# Side-chain choices in a nanobody against a DUF1330 protein

The target is a bacterial DUF1330 domain-containing protein: MAVYLIADVKVTDDAWISDYATNVHDIVHNHGGKYLSRSGNITTIEGEELGTTLLALLEFPSAEAVQAFVNDPAYAKYRQARQAGSISRFHIIDDTDAAGTIPYLPKG

The starting binder is a 123-residue nanobody: QVQLVESGGGLVQAGGSLRLSCAASGSSVSKYLIGWYRQAPGKERELVAAIYRDGSTNYADSVKGRFTISRDNAKNTVYLQMNSLKPEDTAVYYCNFMELSSPTNYLNAEHYWGKGTPVTVSS

Structure prediction before any mutation:
Amino acid sequence: MAVYLIADVKVTDDAWISDYATNVHDIVHNHGGKYLSRSGNITTIEGEELGTTLLALLEFPSAEAVQAFVNDPAYAKYRQARQAGSISRFHIIDDTDAAGTIPYLPKG
Amino acid sequence: QVQLVESGGGLVQAGGSLRLSCAASGSSVSKYLIGWYRQAPGKERELVAAIYRDGSTNYADSVKGRFTISRDNAKNTVYLQMNSLKPEDTAVYYCNFMELSSPTNYLNAEHYWGKGTPVTVSS
Repeated sequence: MAVYLIADVKVTDDAWISDYATNVHDIVHNHGGKYLSRSGNITTIEGEELGTTLLALLEFPSAEAVQAFVNDPAYAKYRQARQAGSISRFHIIDDTDAAGTIPYLPKG
Repeated sequence: QVQLVESGGGLVQAGGSLRLSCAASGSSVSKYLIGWYRQAPGKERELVAAIYRDGSTNYADSVKGRFTISRDNAKNTVYLQMNSLKPEDTAVYYCNFMELSSPTNYLNAEHYWGKGTPVTVSS
């Protein structure tokens, strides 16, 4: 079972980005997570544009792994710098199907 | 409220083994997300190994295959078995118990730390 962290980051001050980009992925990896994407190449094909700077998609083995990552003391300074220099929206979803009709996903 | 006492550190030759213990009192180990962290001189404290409430584990790449975290609920103790030790493993090792205030509040965790147990690996 996997958990996906969806990070929508609209940058308001860029001073934190270099340190964050260089260091945080190792902390994610220590908690069993991995980046599937961290991209500013956002193409809107339907609906209104998101109006954001980048989207990141991460996979973790569990919600507890996400909890451990976001609370890791080694992450704290990077989290605080990102929060001060961006409008960030972080969401977790699981690997289920709300409708229960996709045969290779459990109903959620 | 939970109190943690690490033990088992010391001086060991490269290639040797140590077993660190973190004895908990005042609360059950089963309630916490538990990690071993280490801090070498002049470096930041880093996660080495974690054990989650469901018993699953994660390890830093630098120790994977050499270190094993385990939990004994009956003895209320967490262990770090360290095999094939290298000079790069020299650090003070800390156990950490992490408690969230609720299942949905990811940003308000309490951390409980031991005092640390020094490990020196000589070449």

The site is mostly helical. Its center runs from target E64 to P73, mixing hydrophobic V66, A68 and V70 with polar Q67 and N71. Target H29, N30 and H31 form a neighboring patch, and target K77, R79 and the strand residue I92 extend the surface. The nanobody meets this site with its three binding loops, CDR1 to CDR3, and part of its framework.

All structures and binding changes described here are predicted by computer, and none is measured. Numbering is sequential along each chain and follows no antibody scheme. Every mutation is in the binder, and each mutant is made from, and compared with, the best design so far.

## The loops around target H31, E64 and V70

The first mutant changes L to I at position 33 and L to Y at position 107. Computed binding goes up. In CDR1, I33 keeps the contact with target E64 and adds A68. In CDR3, L107 only grazes target N71 and R79, whereas Y107 rests against V70 and R79. An aromatic ring suits both a valine and the long arginine side chain, although either mutation could supply the gain. Both are carried forward.

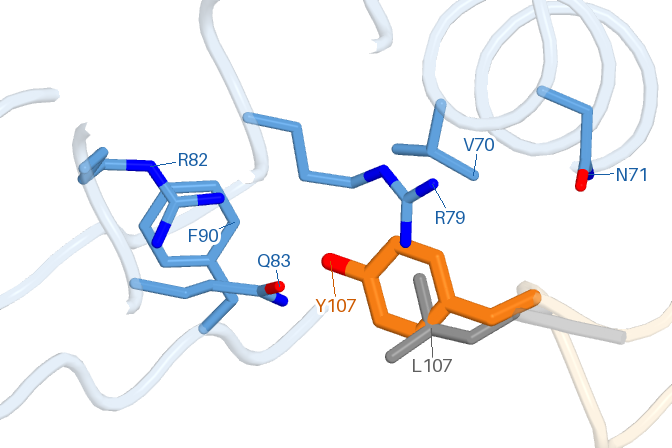
L to Y at position 107, with the old side chain gray, the new one orange, and target residues including V70 and R79 blue. The close-ups each come from a single predicted structure, whose polar contacts are dashed; the text counts only contacts that most of the models share.

In CDR2, Y to A at position 52 is paired with N to G at position 58. Computed binding falls sharply. Y52 lies against target E64 and A65, and both original residues hydrogen-bond to target H31. The replacements lack the side chains for these contacts, which may be why no reliable binding pose emerges.

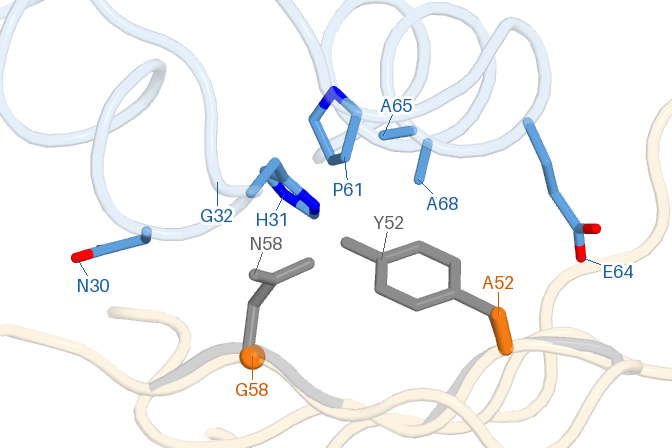
Y to A at position 52 and N to G at position 58, overlaid on the earlier pose near target H31, E64 and A65.

The next mutant has Y to F at position 52 and Y to G at position 107, and its computed binding goes far down. F52 still touches target E64 and A65 and adds A68, but has no hydroxyl to bond with H31. G107 gives up the packing against target V70 and R79. The backbone hydrogen bonding to target N71 also moves from binder Y106 to N105, G107 and N108, suggesting that flexible glycine lets the loop rearrange.

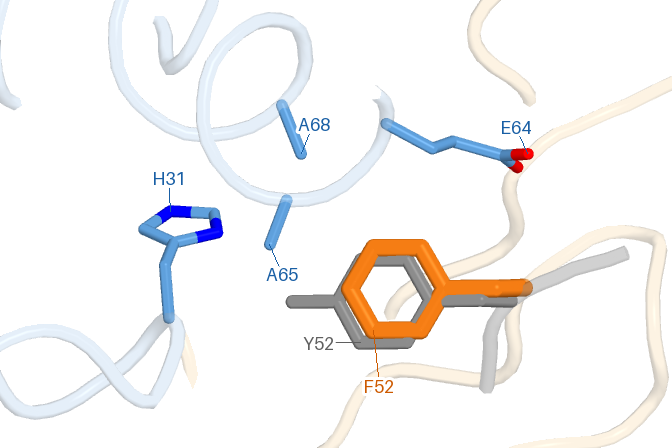
Y to F at position 52, beside target H31, E64, A65 and A68.

Combining N to Y at position 58 with Y to A at position 107 lowers computed binding greatly. The mutant cannot be placed on the target with confidence. Tyrosine may be too bulky where N58 bonds to the backbone of target H31, and alanine is probably too short to span target V70 and R79.

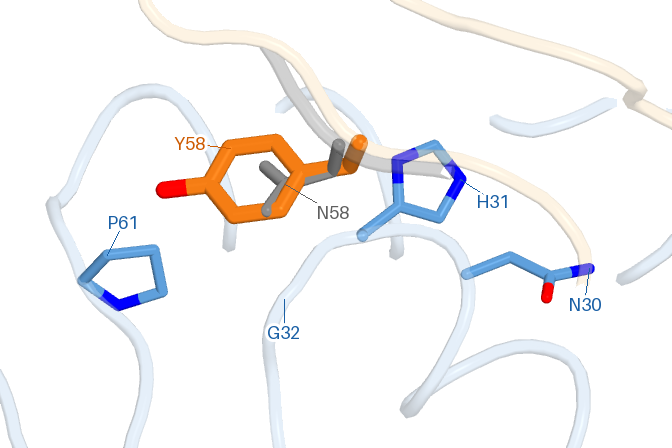
N to Y at position 58, near target N30, H31, G32 and P61.

With I to L at position 33 and Y to I at position 106, computed binding goes down. L33 touches target E64 and A68 just as I33 does. I106 retains target V66, Q67 and V70 and the backbone bond to N71, but does not reach I92. Elsewhere, binder L100 gains contact with target E64, while binder Y52 loses its bond to target H31 and binder H111 leaves target P73. The decline cannot be assigned to one mutation.

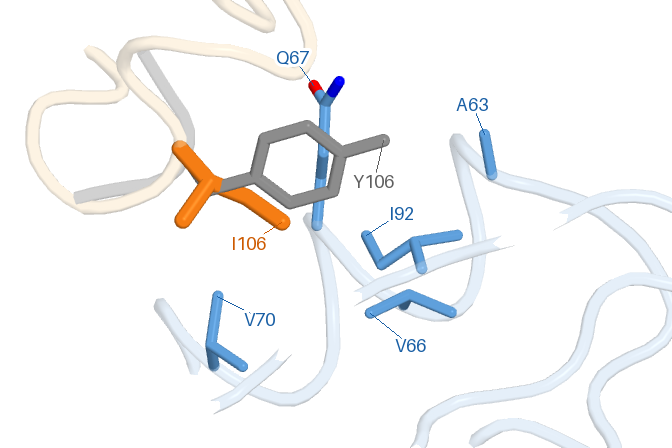
Y to I at position 106, among target V66, Q67, V70 and I92.

Another mutant carries I to P at position 33 and N to D at position 58. Computed binding drops steeply, and the pose becomes uncertain. Proline could distort the backbone where I33 meets target E64 and A68. Aspartate resembles asparagine in shape, but it adds a charge and cannot donate a hydrogen bond to the backbone of target H31.

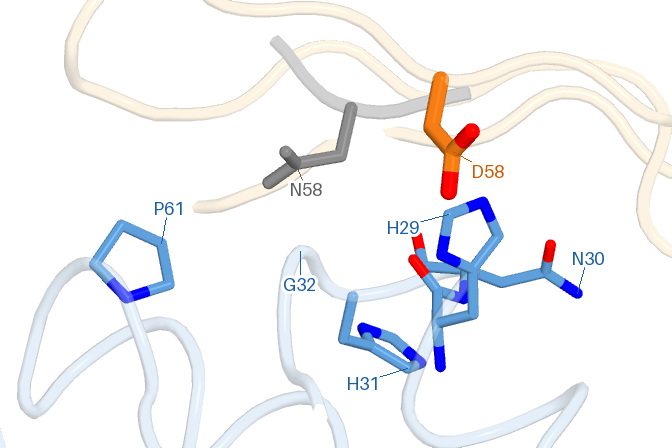
N to D at position 58, near target H29, N30, H31 and G32.

## The surface from target E64 to I92

Y to K at position 52, together with Y to A at position 106, sends computed binding far down. K52 stays against target E64 and A65, but loses the bond to H31 and forms no salt bridge with E64. A106 keeps only the backbone bond to target N71, giving up V66, Q67, V70 and I92. Uncovering this largely hydrophobic patch is a plausible part of the cost.

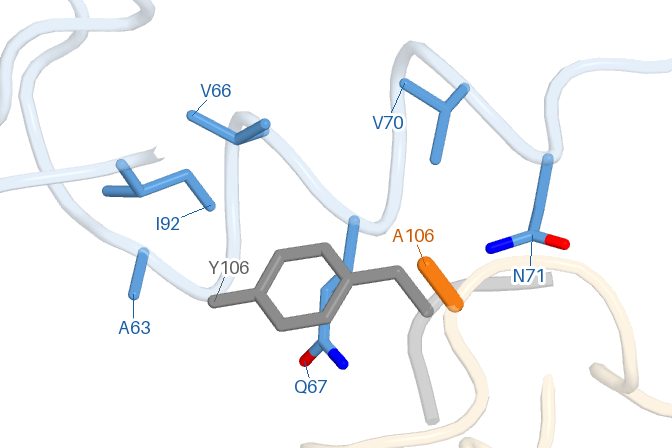
Y to A at position 106, with target V66, Q67, V70, N71 and I92.

Within CDR3, L to I at position 100 comes with H to D at position 111. Computed binding rises. Position 100 shifts from target Q67 to E64, and binder M98 picks up Q67. H111 bonds to the backbone of target N71 and touches P73, whereas D111 has no lasting partner. Binder I33 also loses target A68, and binder Y37 loses target D72 and P73. Given these losses, the contacts do not readily explain the gain. This mutant becomes the best design so far.

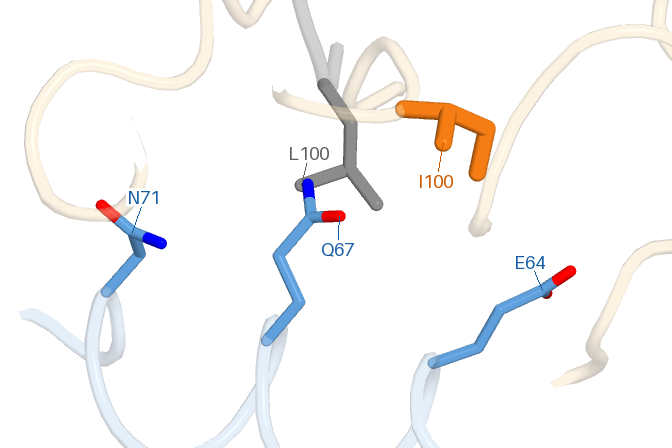
L to I at position 100, beside target E64, Q67 and N71.

Changing R to V at position 53 and Y to R at position 106 brings a large fall in computed binding. No dependable complex is predicted. R53 holds target E64 through packing, a backbone hydrogen bond and a salt bridge, and valine cannot replace its charge. R106 would meanwhile bring a charge to the hydrophobic patch of target V66, V70 and I92.

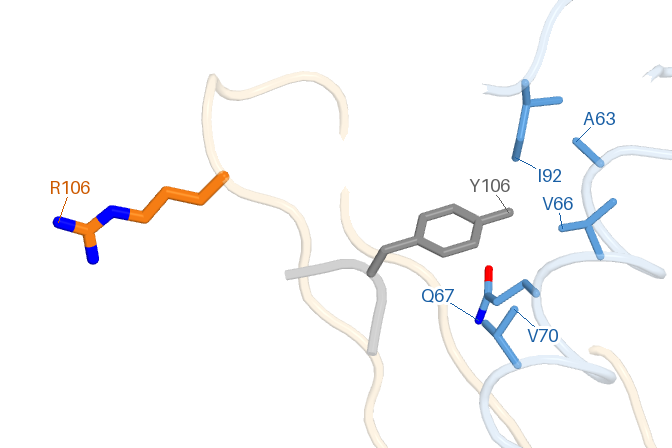
Y to R at position 106, overlaid on the earlier pose beside target V66, Q67, V70 and I92.

The same sites next take R to L at position 53 and Y to D at position 106. Again computed binding goes far down, with no trustworthy pose. Leucine also forfeits the salt bridge to target E64, and aspartate is costly to bury against nonpolar residues. Because both sites change in both mutants, their separate effects remain unknown.

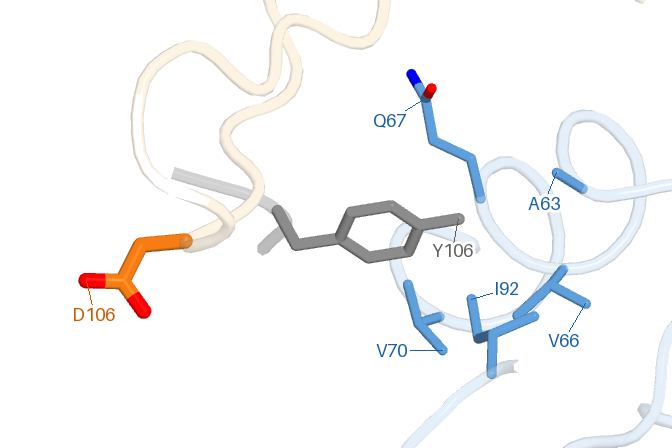
Y to D at position 106, overlaid on the earlier pose near target V66, Q67, V70 and I92.

Y to I at position 106 returns, now with N to Q at position 108. Computed binding goes up, and both mutations are kept. I106 lets go of target I92 but preserves V66, Q67, V70 and the backbone bond to N71. Q108, like N108, only brushes target N71, so the contacts offer no clear reason for the rise. I106 also appears in an earlier mutant that fares worse, which shows why one paired result cannot settle the worth of a side chain.

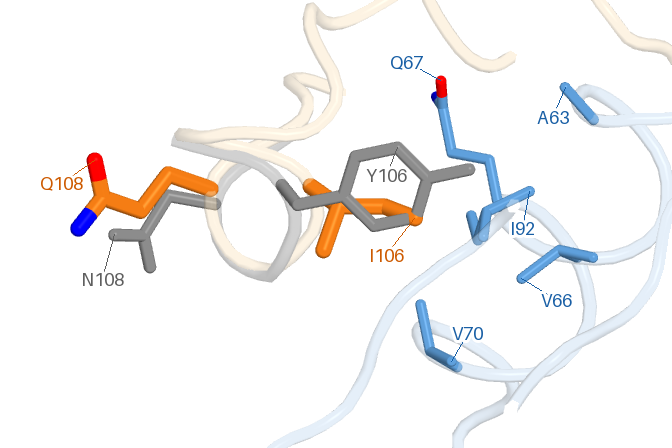
Y to I at position 106 and N to Q at position 108, with target V66, Q67, V70 and I92.

## CDR3 along target Q67, V70 and R79

When I to Q at position 100 joins Q to L at position 108, computed binding declines. Q100 trades packing against target E64 for a glancing contact with Q67, and L108 loses even the faint contact with target N71. Position 100 gives up the firmer interaction, but an unpartnered hydrophobic leucine could also be unfavorable.

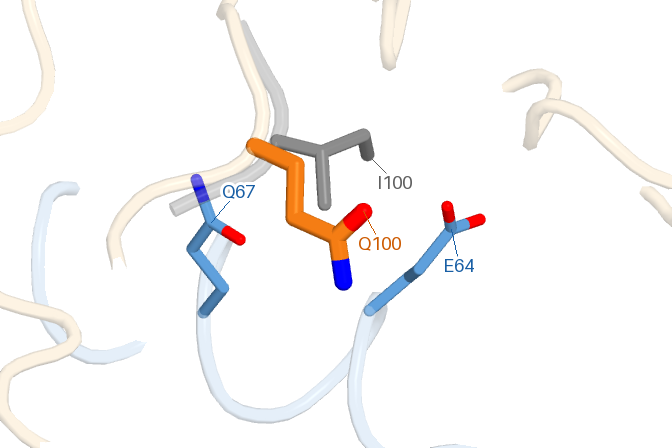
I to Q at position 100, beside target E64 and Q67.

The following mutant has I to P at position 100 and Y to Q at position 107. Its computed binding is lower. P100 only skims target E64 and Q67, and binder M98 loses target A68. Q107 keeps target V70 but not R79, perhaps because glutamine lacks the broad face of a ring.

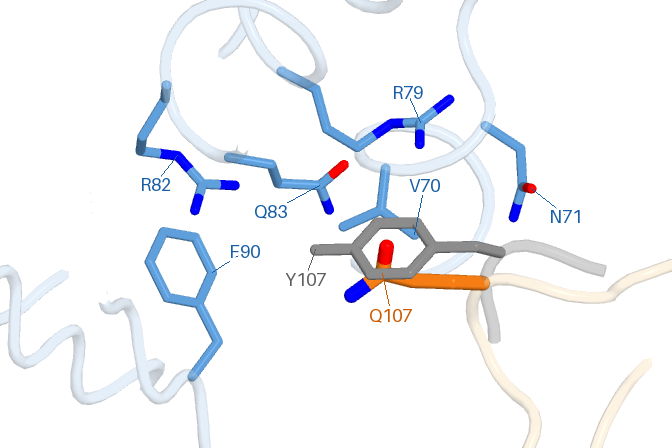
Y to Q at position 107, near target V70, R79, R82, Q83 and F90.

Y to V at position 107 and A to M at position 109 together drive computed binding sharply down. The prediction settles on no convincing pose. Valine probably cannot bridge target V70 and R79 as tyrosine does, and methionine may crowd the spot where the small A109 meets target Q67.

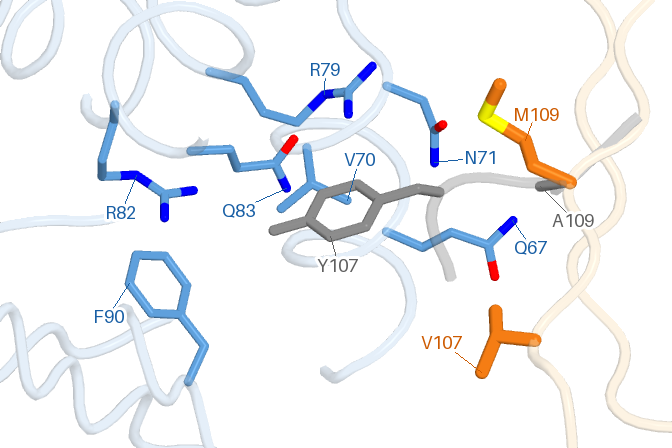
Y to V at position 107 and A to M at position 109, overlaid on the earlier pose near target Q67, V70 and R79.

For I to Y at position 106 with Y to V at position 107, computed binding is much lower. Y106 reaches target A63 and I92 but leaves V70, while V107 makes only marginal contact with target V70, N71 and R79. Neither residue now covers V70 well, so a ring at position 106 appears unable to stand in for one at 107.

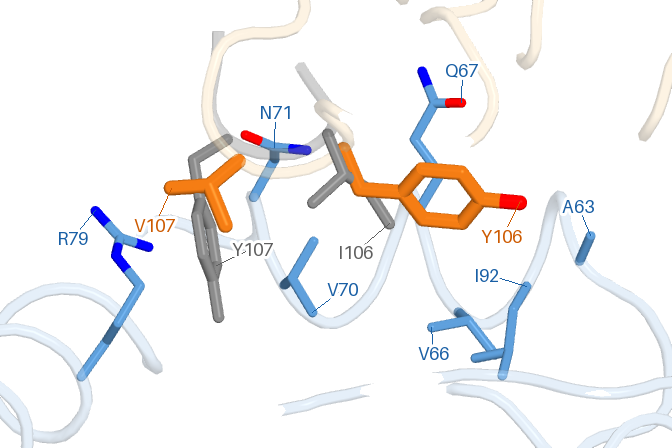
I to Y at position 106 and Y to V at position 107, with target A63, V66, V70, R79 and I92.

S to Y at position 101 is combined with Y to L at position 107, and computed binding falls a long way. Y101 keeps the backbone bond to target Q67 and adds no contact. L107 touches target V70 but loses R79. This fits a preference for tyrosine at position 107, although the added bulk at 101 may contribute.

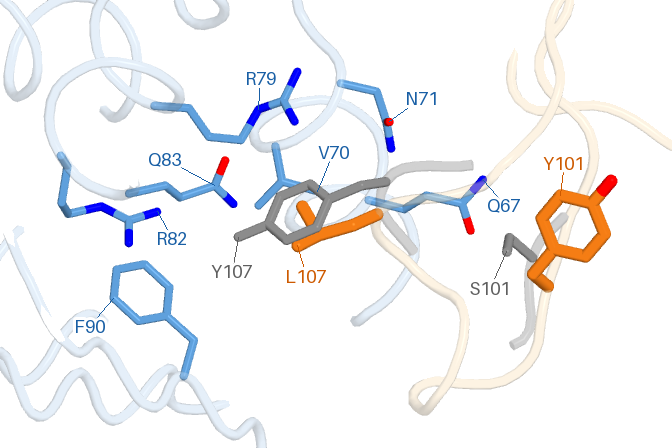
S to Y at position 101 and Y to L at position 107, near target Q67, V70, N71 and R79.

## The interface as a whole

The best design overall is the mutant that introduces I106 with Q108 and inherits I33, I100, Y107 and D111. Its computed binding is far above that of the starting nanobody, and its interface is predicted with confidence.

Its sequence is: QVQLVESGGGLVQAGGSLRLSCAASGSSVSKYIIGWYRQAPGKERELVAAIYRDGSTNYADSVKGRFTISRDNAKNTVYLQMNSLKPEDTAVYYCNFMEISSPTNIYQAEDYWGKGTPVTVSS

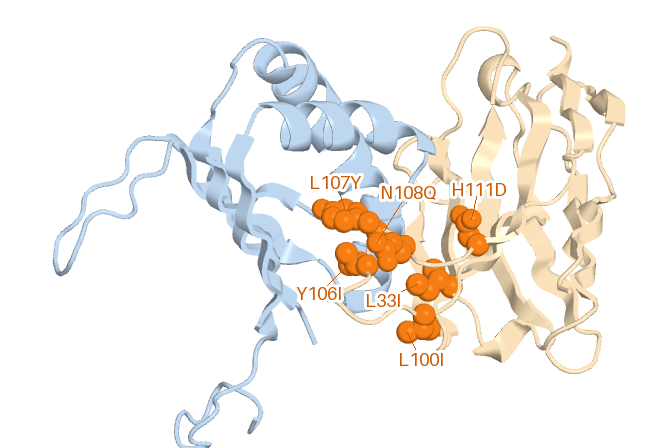
The final complex, with the target pale blue, the binder pale orange, and side chains that differ from the start as orange spheres.

The predictions favor a CDR3 that covers target V66, Q67 and V70 and reaches R79. Tyrosine at binder position 107 has the most consistent support, since every mutant that replaces it has lower computed binding. Position 106 suits a sizable hydrophobic side chain, isoleucine or tyrosine, with its backbone bonded to target N71. Nearby, binder I100 rests on target E64, and binder M98 and the small A109 help cover target Q67.

Outside CDR3, the favored binder surrounds target E64 with aliphatic I33, aromatic Y52 and positively charged R53, and sets neutral, polar N58 against target N30 and H31. The framework contacts of binder E44 with target K77, binder D61 with target H29 and binder W113 with target P73 persist, though no mutant tests them.

Because the mutations come in pairs, each preference is an inference. Within that limit, the predictions argue against a tiny or charged residue at binder position 106, a smaller nonaromatic one at 107, proline at 33 or 100, loss of the charge at 53, and the replacements tried for Y52 and N58.